The target is a DUF5659 domain-containing protein from the Patescibacteria group.

Target sequence: MKNEIQAHEGFYGTSDLALAAVISLSSPILIVDKRNPRRAEFYFRQDADLDRLVDEYWKGQLKVEPQQYFNQLRIVKARLYGEE

Starting minibinder sequence: PRYRAIYNGREIVARRVEVFRSGDRFLIIVTLPSGRIFAFLARRSPDGPSEPEEYEYEPGIRVTQRQKSALTFVGRAVDLRTGDVLDLEIDLPQ

A model of the two together, with the target as the first chain:
């Protein structure tokens, strides 16, 4: 039995639903923080793959399969609202 | 190996306890043996004890937390729907 802690450098938060949907195609949402009632933040592990994906997103160069993206956006929205 | 977790009044060994750092903030993720996840998101208090804070995060988890010292974090997460409670005391990694 271990009471060990795993330490990691970096986590990434975003309130952009499209970006959260795209990231969540390949990485799980760690938590959704609602401390700001007007703007939920989605948190993910930060690694080189996430950094590359976020960079491509900002540059308008990211490509995704449309049905996968649409379904994932529905899942992200359900995570945010469906647990009410 | 530096945490103590009590779930619903019983001391447990979590499946994983992970601490993520980003600037002056840290995120603790506790994964129970069942796979259930609890989280704590806080700003570091590097000079000593912090004031307690309380907040909710999705899905209906209320957290009360603080640093007892520059090195020790304590938190309680309560699932408001079930009454399940996780108490955590953890030594923050350097």
């Amino acid at each position: 039995m271990k009471n060990e802690i795993q330490a990691h450098e970096g986590f990434y938060g975003t309130s952009d639903l499209a970006l959260a949907a795209v990231i969540s195609l390949s990485s799980p949402i760690l938590i959704v923080d609602k401390r700001n009632p007007r703007r939920a933040e989605f948190y993910f592990r930060q690694d080189a793959d996430l950094d590359r994906l976020v960079d491509e997103y900002w540059k308008g160069q990211l490509k995704v399969e449309p049905q996968q993206y649409f379904n994932q956006l529905r899942i992200v929205k359900a995570r945010l609202y469906g647990e009410e | 190996p530096r945490y103590r977790a009590i779930y619903n009044g019983r001391e447990i060994v979590a499946r994983r306890v992970e601490v993520f750092r980003s600037g002056d903030r840290f995120l603790i993720i506790v994964t129970l043996p069942s796979g259930r996840i609890f989280a704590f998101l806080a700003r570091r208090s590097p000079d000593g004890p912090s004031e307690p804070e309380e907040y909710e995060y999705e899905p209906g988890i209320r957290v009360t937390q603080r640093q007892k010292s520059a090195l020790t974090f304590v938190g309680r997460a309560v699932d408001l729907r079930t009454g399940d409670v996780l108490d955590l005391e953890i030594d923050l990694p350097q």

All structures and binding effects described here are predicted by computation, and none has been measured experimentally.

The first mutant changes binder leucine 27 to tryptophan, at a strand position that rests against the target's Phe11 and Leu30. It is predicted to bind more weakly than the starting design, which remains the current lead. Trp27 keeps Phe11 and reaches Ile31 and Tyr43, but loses Leu30, while binder Leu41 leaves Phe11. The indole may be too bulky for this largely hydrophobic patch.

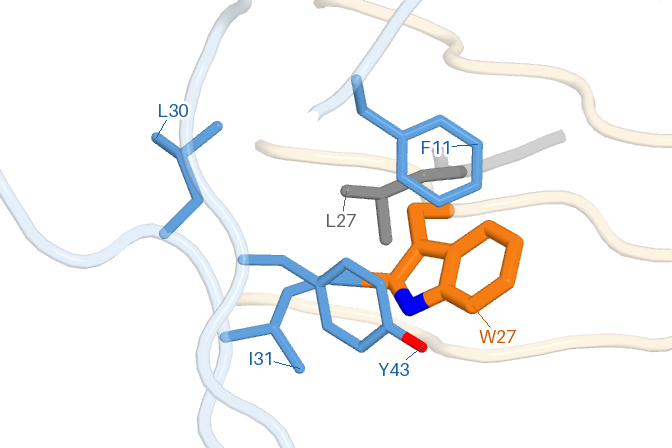
Leucine 27 to tryptophan beside target Phe11, Leu30, Ile31 and Tyr43, with the old side chain gray, the new one orange and target residues blue. In every panel, a dashed line is a polar contact in that particular model; the text follows the consensus of the predictions, so the two can differ.

Leucine 27 to tryptophan is next paired with isoleucine 29 to tyrosine. Ile29, on the same strand, only grazes the target's Leu30 and Ile31. Predicted binding is far weaker, and the pair is dropped. No reliable bound arrangement emerges, so crowding between the large rings is only a possibility.

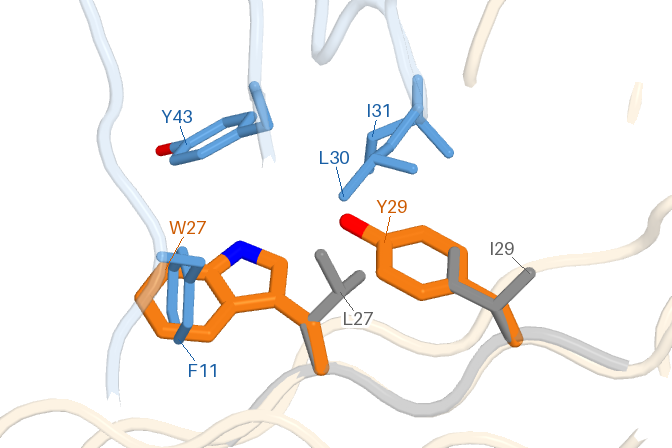
Leucine 27 to tryptophan and isoleucine 29 to tyrosine, laid onto the earlier design's pose, with target Phe11, Leu30, Ile31 and Tyr43.

Phenylalanine 26 to tyrosine alters a strand residue that just brushes the target's Phe11. Predicted binding is essentially unchanged, and the lead stands. Tyr26 is equally peripheral, so its hydroxyl probably has little to engage.

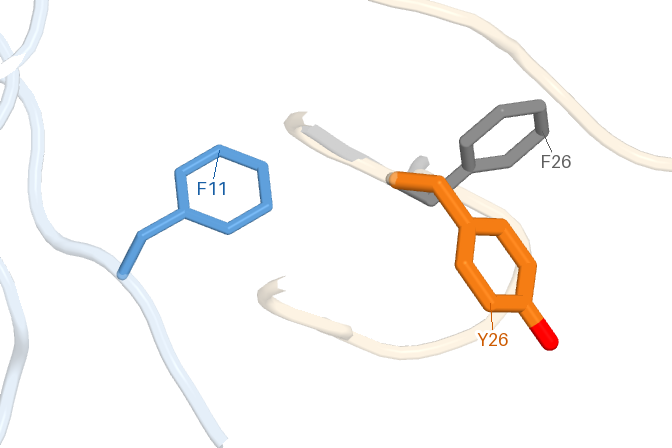
Phenylalanine 26 to tyrosine near target Phe11.

Proline 59 to phenylalanine and arginine 81 to alanine replace loop residues with no lasting hold on the target. The pair is expected neither to help nor to hurt and is not kept. Phe59 lies against target Arg79 and Gly82, apparently to little benefit, and Ala81 stays out of contact.

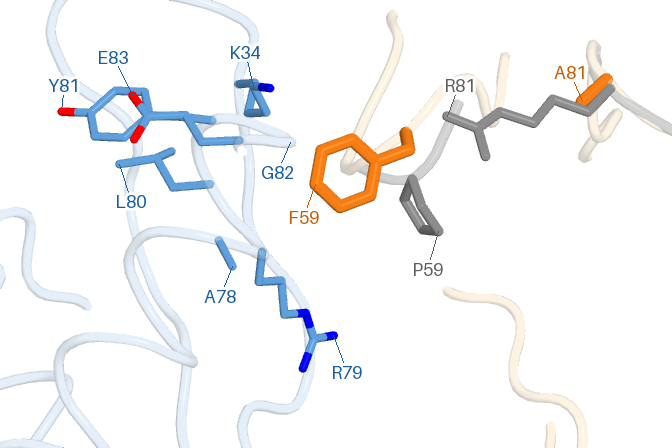
Proline 59 to phenylalanine, from the mutant also carrying arginine 81 to alanine, near target Arg79 and Gly82.

Another mutant combines arginine 2 to asparagine with valine 17 to asparagine. Arg2 skims the target's Asn3 and Ile5, while Val17, in the second strand, touches Ile5 and pairs with the Gln6 backbone. Predicted binding stays about level, leaving the lead in place. Asn17 keeps both contacts and hydrogen-bonds to the target's Glu4 backbone, but Asn2 disengages and binder Tyr3 and Val19 lose contacts. Gains and losses may cancel.

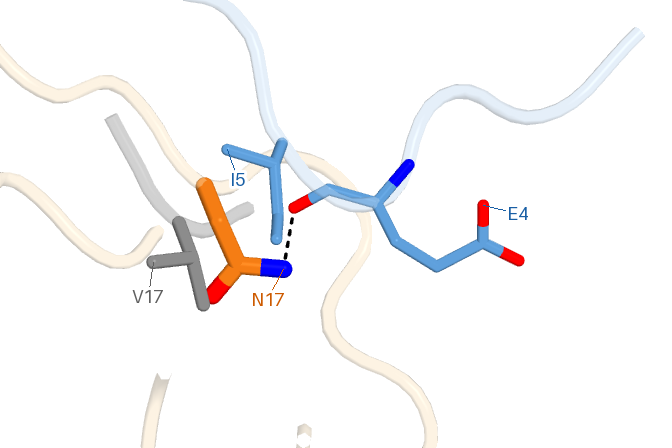
Valine 17 to asparagine beside target Glu4 and Ile5.

Proline 1 to isoleucine is tested with leucine 41 to methionine. Pro1 hardly meets the target, whereas strand residue Leu41 contacts its Phe11, Ile31, Asp33 and Tyr43 and makes a backbone hydrogen bond to Arg35. The mutant is predicted to bind about as well and is set aside. Ile1 settles against target Ile5, perhaps offsetting Met41's loss of Ile31 and Asp33.

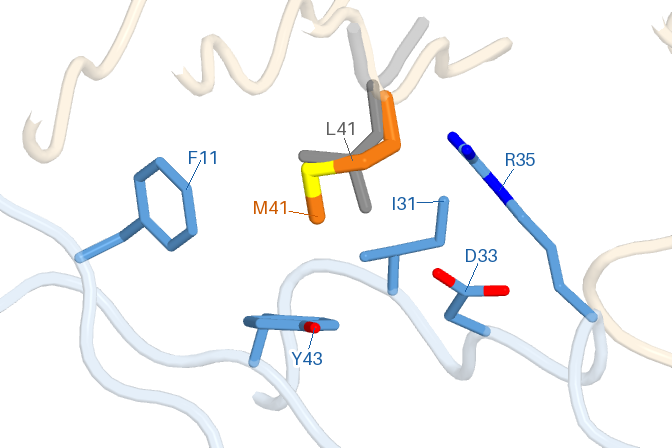
Leucine 41 to methionine among target Phe11, Ile31, Asp33, Arg35 and Tyr43.

Serine 22 to lysine comes with glutamate 58 to aspartate. Ser22, in the second strand, touches the target's Phe11. Loop residue Glu58 pairs with its Val32 backbone, contacts Lys34 and forms a salt bridge with Arg79. This mutant is predicted to bind more tightly and becomes the current lead. Lys22 adds a hydrogen bond to the Phe11 backbone, while the shorter Asp58 gives up Lys34 but keeps Val32 and Arg79. The new bond is a plausible cause, although neither mutation is tested alone.

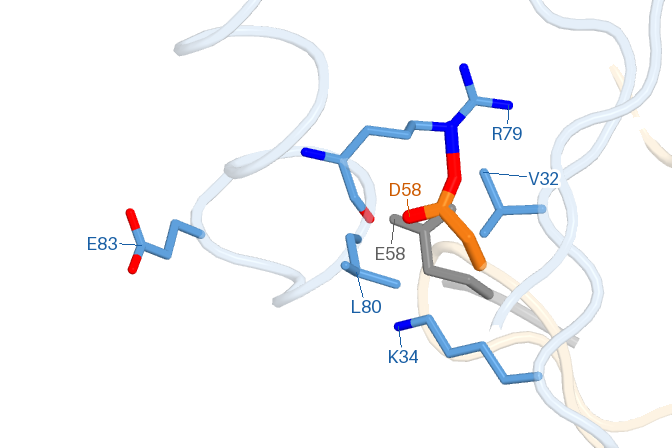
Glutamate 58 to aspartate near target Val32, Lys34 and Arg79.

Glutamate 18 to serine is combined with arginine 81 to asparagine. Strand residue Glu18 hydrogen-bonds to the target's His8 and forms a salt bridge with Arg45, while Arg81 has no steady partner. The pair is expected to hurt and is discarded. Ser18, short and uncharged, makes neither bond. Since Asn81 remains out of contact, losing the carboxylate is the likelier cause.

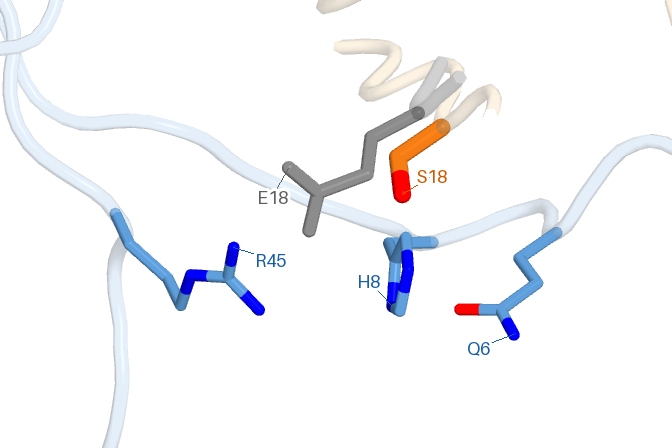
Glutamate 18 to serine beside target Gln6, His8 and Arg45.

Valine 17 to phenylalanine accompanies tyrosine 57 to proline. In the current lead, Val17 pairs with the target's Gln6 backbone, and strand residue Tyr57 leans on Ile31. Predicted binding barely moves, so neither is adopted. Phe17 reaches target Ile5. Pro57 keeps Ile31, bonds through its backbone to Arg79 and takes over the Val32 pairing from binder Asp58, which suggests contacts are largely redistributed.

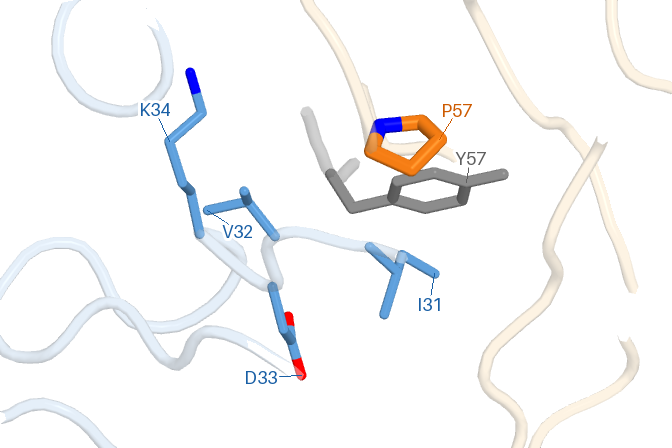
Tyrosine 57 to proline beside target Ile31, Val32, Asp33 and Lys34.

Phenylalanine 20 to leucine shrinks a strand residue lying against the target's His8, Phe11 and Arg45. The predicted effect is neutral, and Phe20 stays. Leu20 retains Phe11 and Arg45 but not His8, and binder Arg21 and Asp58 lose backbone bonds as Leu41 gains target Ile31. A smaller hydrophobic group appears sufficient here.

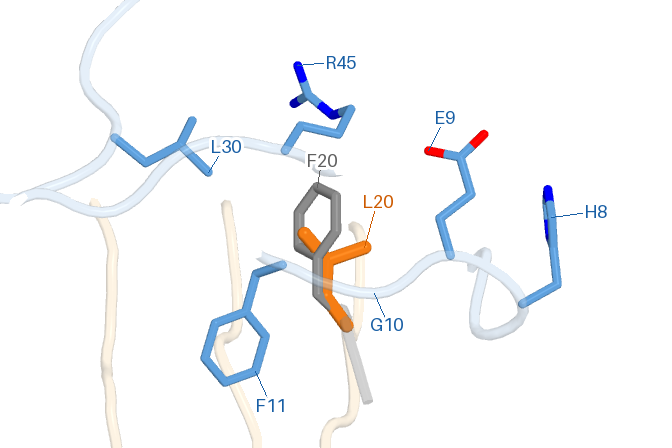
Phenylalanine 20 to leucine among target His8, Phe11, Leu30 and Arg45.

Lysine 22 to tyrosine replaces the residue that touches the target's Phe11 and hydrogen-bonds to its backbone. The mutant is predicted to bind much more weakly and is rejected. Tyr22 contacts Gly10 and Phe11 without that bond. The earlier serine also lacked it, so a poor fit of the rigid ring may add to the loss.

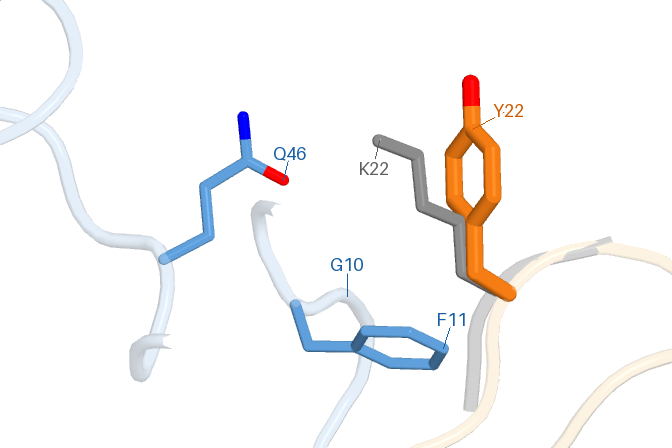
Lysine 22 to tyrosine near target Gly10, Phe11 and Gln46.

Proline 1 to isoleucine and phenylalanine 26 to tyrosine are now tried together. Pro1 rests on the target's Ile5 in this lead, and Phe26 grazes Phe11. The combination is expected to hurt and is not retained. Both new residues keep the old contacts, while binder Tyr3 loses target Glu4 and Phe20 gains Gly10. These shifts do not clearly explain the result.

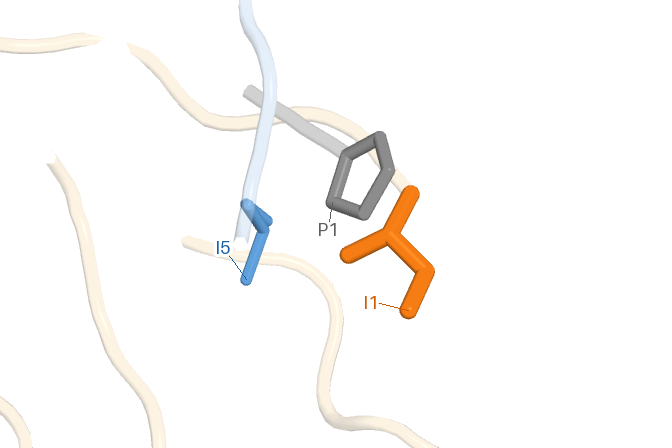
Proline 1 to isoleucine beside target Ile5.

Leucine 27 to isoleucine is paired with alanine 39 to serine on the neighboring strand. Leu27 contacts the target's Phe11, Leu30 and Ile31, and Ala39 touches Ile31. Tighter binding is predicted, making this the current lead. Ile27 extends to Tyr43 without losing Leu30, and Ser39 hydrogen-bonds to the Leu30 backbone while keeping Ile31. Either or both may outweigh binder Leu41's lost contacts with target Phe11 and Arg35.

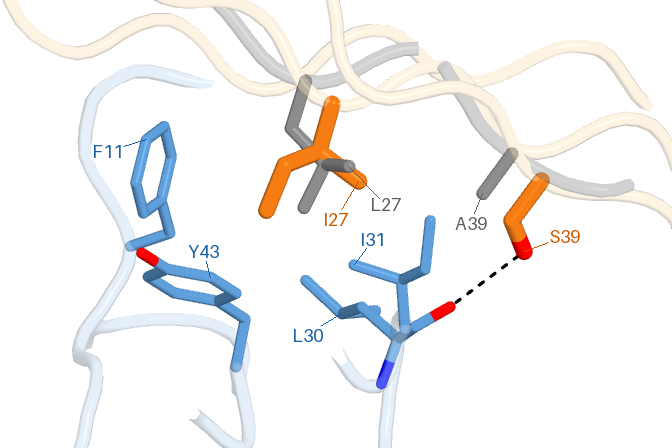
Leucine 27 to isoleucine and alanine 39 to serine with target Phe11, Leu30, Ile31 and Tyr43.

Proline 59 to asparagine changes a loop residue that now lies against the target's Arg79 and Gly82. No appreciable change in binding is predicted, and proline stays. Asn59 retains only Gly82. Together with the earlier phenylalanine, this suggests a tolerant position.

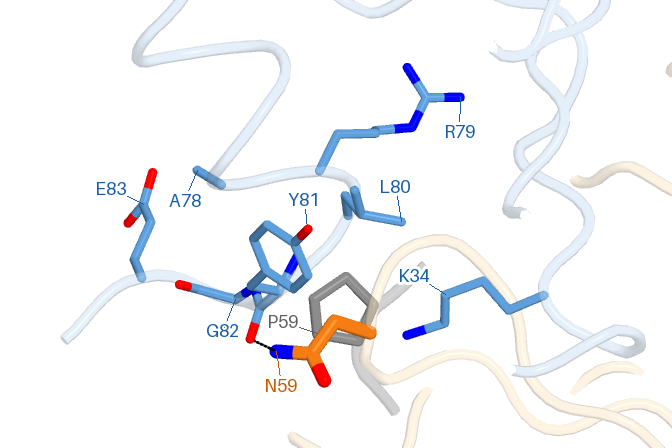
Proline 59 to asparagine near target Arg79 and Gly82.

Isoleucine 29 to tyrosine is tested alone, with Ile29 resting on the target's Leu30. The mutation is expected to help and joins the current lead. Tyr29 keeps that partner, and binder Leu41 regains its backbone bond to target Arg35, though the Asn59 mutant did so without benefit. The ring may cover Leu30 more fully. Its earlier poor showing came alongside Trp27, so its value probably depends on its neighbors.

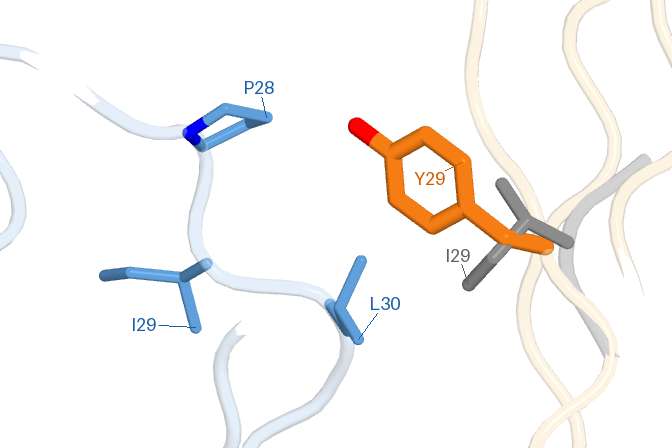
Isoleucine 29 to tyrosine beside target Pro28, Ile29 and Leu30.

Arginine 25 to isoleucine is combined with isoleucine 27 to methionine. Arg25, on the same strand as Ile27, touches the target's Phe11 and hydrogen-bonds to Tyr43, while Ile27 contacts Phe11, Leu30, Ile31 and Tyr43. Predicted binding falls sharply, and the lead stands. Met27 keeps the same partners, but Ile25 cannot bond to Tyr43, and binder Leu41 loses Ile31 and its bond to Arg35. Both the missing bonds and methionine's flexibility could contribute.

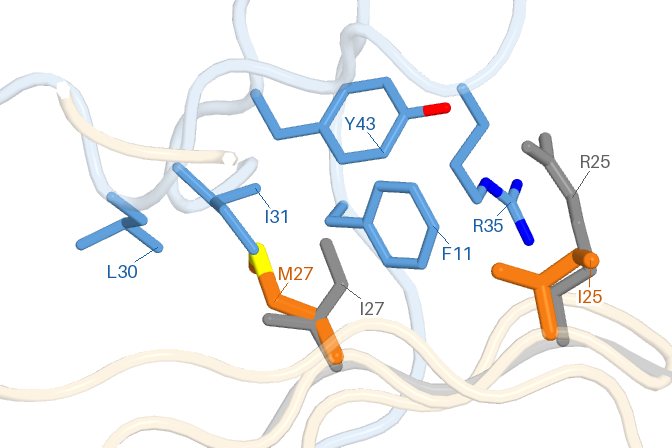
Isoleucine 27 to methionine and arginine 25 to isoleucine with target Phe11, Leu30, Ile31, Arg35 and Tyr43.

Tyrosine 29 to leucine removes the ring lying on the target's Leu30. The mutant is predicted to bind more weakly, so Tyr29 stays. Leu29 still reaches Leu30, but binder Arg25 loses its bond to target Tyr43, and Pro1 and Tyr3 also lose contacts. With both leucine and isoleucine trailing tyrosine, the ring may help seat the binder.

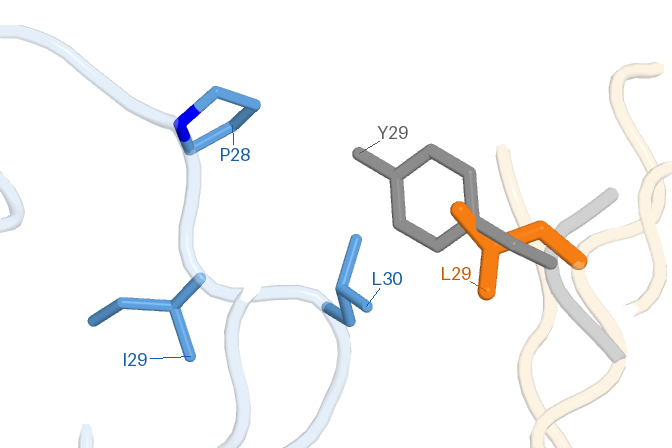
Tyrosine 29 to leucine beside target Pro28, Ile29 and Leu30.

Arginine 21 to lysine is paired with glutamate 56 to glutamine, both in strands. Arg21 pairs with the backbone of the target's His8 and Gly10 and forms a salt bridge with Glu9, while Glu56 brushes Lys34. Predicted binding is about the same, and neither is kept. Lys21 loses the salt bridge but preserves the backbone pairing, and Gln56 stays peripheral, so the bridge seems dispensable.

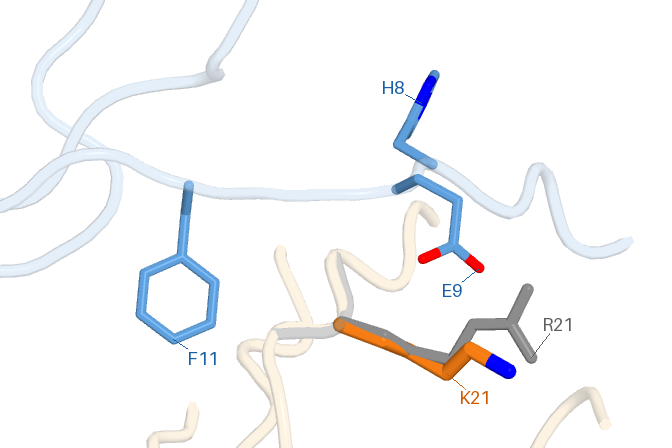
Arginine 21 to lysine near target His8, Glu9 and Phe11.

The best design carries serine 22 to lysine, leucine 27 to isoleucine, isoleucine 29 to tyrosine, alanine 39 to serine and glutamate 58 to aspartate. It is predicted to bind far more tightly than the starting design, with a confidently modelled interface.

Final sequence: PRYRAIYNGREIVARRVEVFRKGDRFIIYVTLPSGRIFSFLARRSPDGPSEPEEYEYDPGIRVTQRQKSALTFVGRAVDLRTGDVLDLEIDLPQ

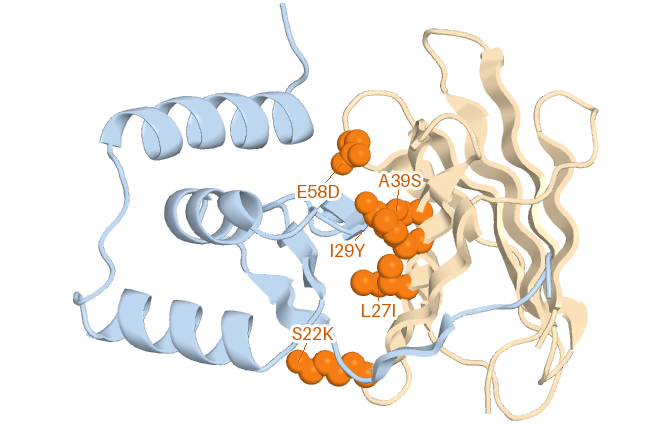
The final complex, with the target pale blue, the binder pale orange and side chains that differ from the start as orange spheres.

For this target, the predictions favor a binder strand that pairs through residues 17, 19 and 21 with the backbone of target Gln6, His8 and Gly10. Beside it, the target's Phe11, Leu30, Ile31 and Tyr43 suit moderately sized hydrophobic groups at binder positions 20, 27 and 41, with isoleucine at 27 and tyrosine at 29 the favored combination.

The preferred polar contacts run from binder Glu18 to target His8 and Arg45, Lys22 to the Phe11 backbone, Arg25 to Tyr43, Ser39 to the Leu30 backbone and Asp58 to Arg79, although most were changed only in pairs. Binder positions 17, 59 and 81 appear tolerant. The predictions disfavor tryptophan at 27, especially with Tyr29, as well as tyrosine at 22, leucine at 29, loss of the acid at 18, and the pairings of Ile25 with Met27 and Ile1 with Tyr26.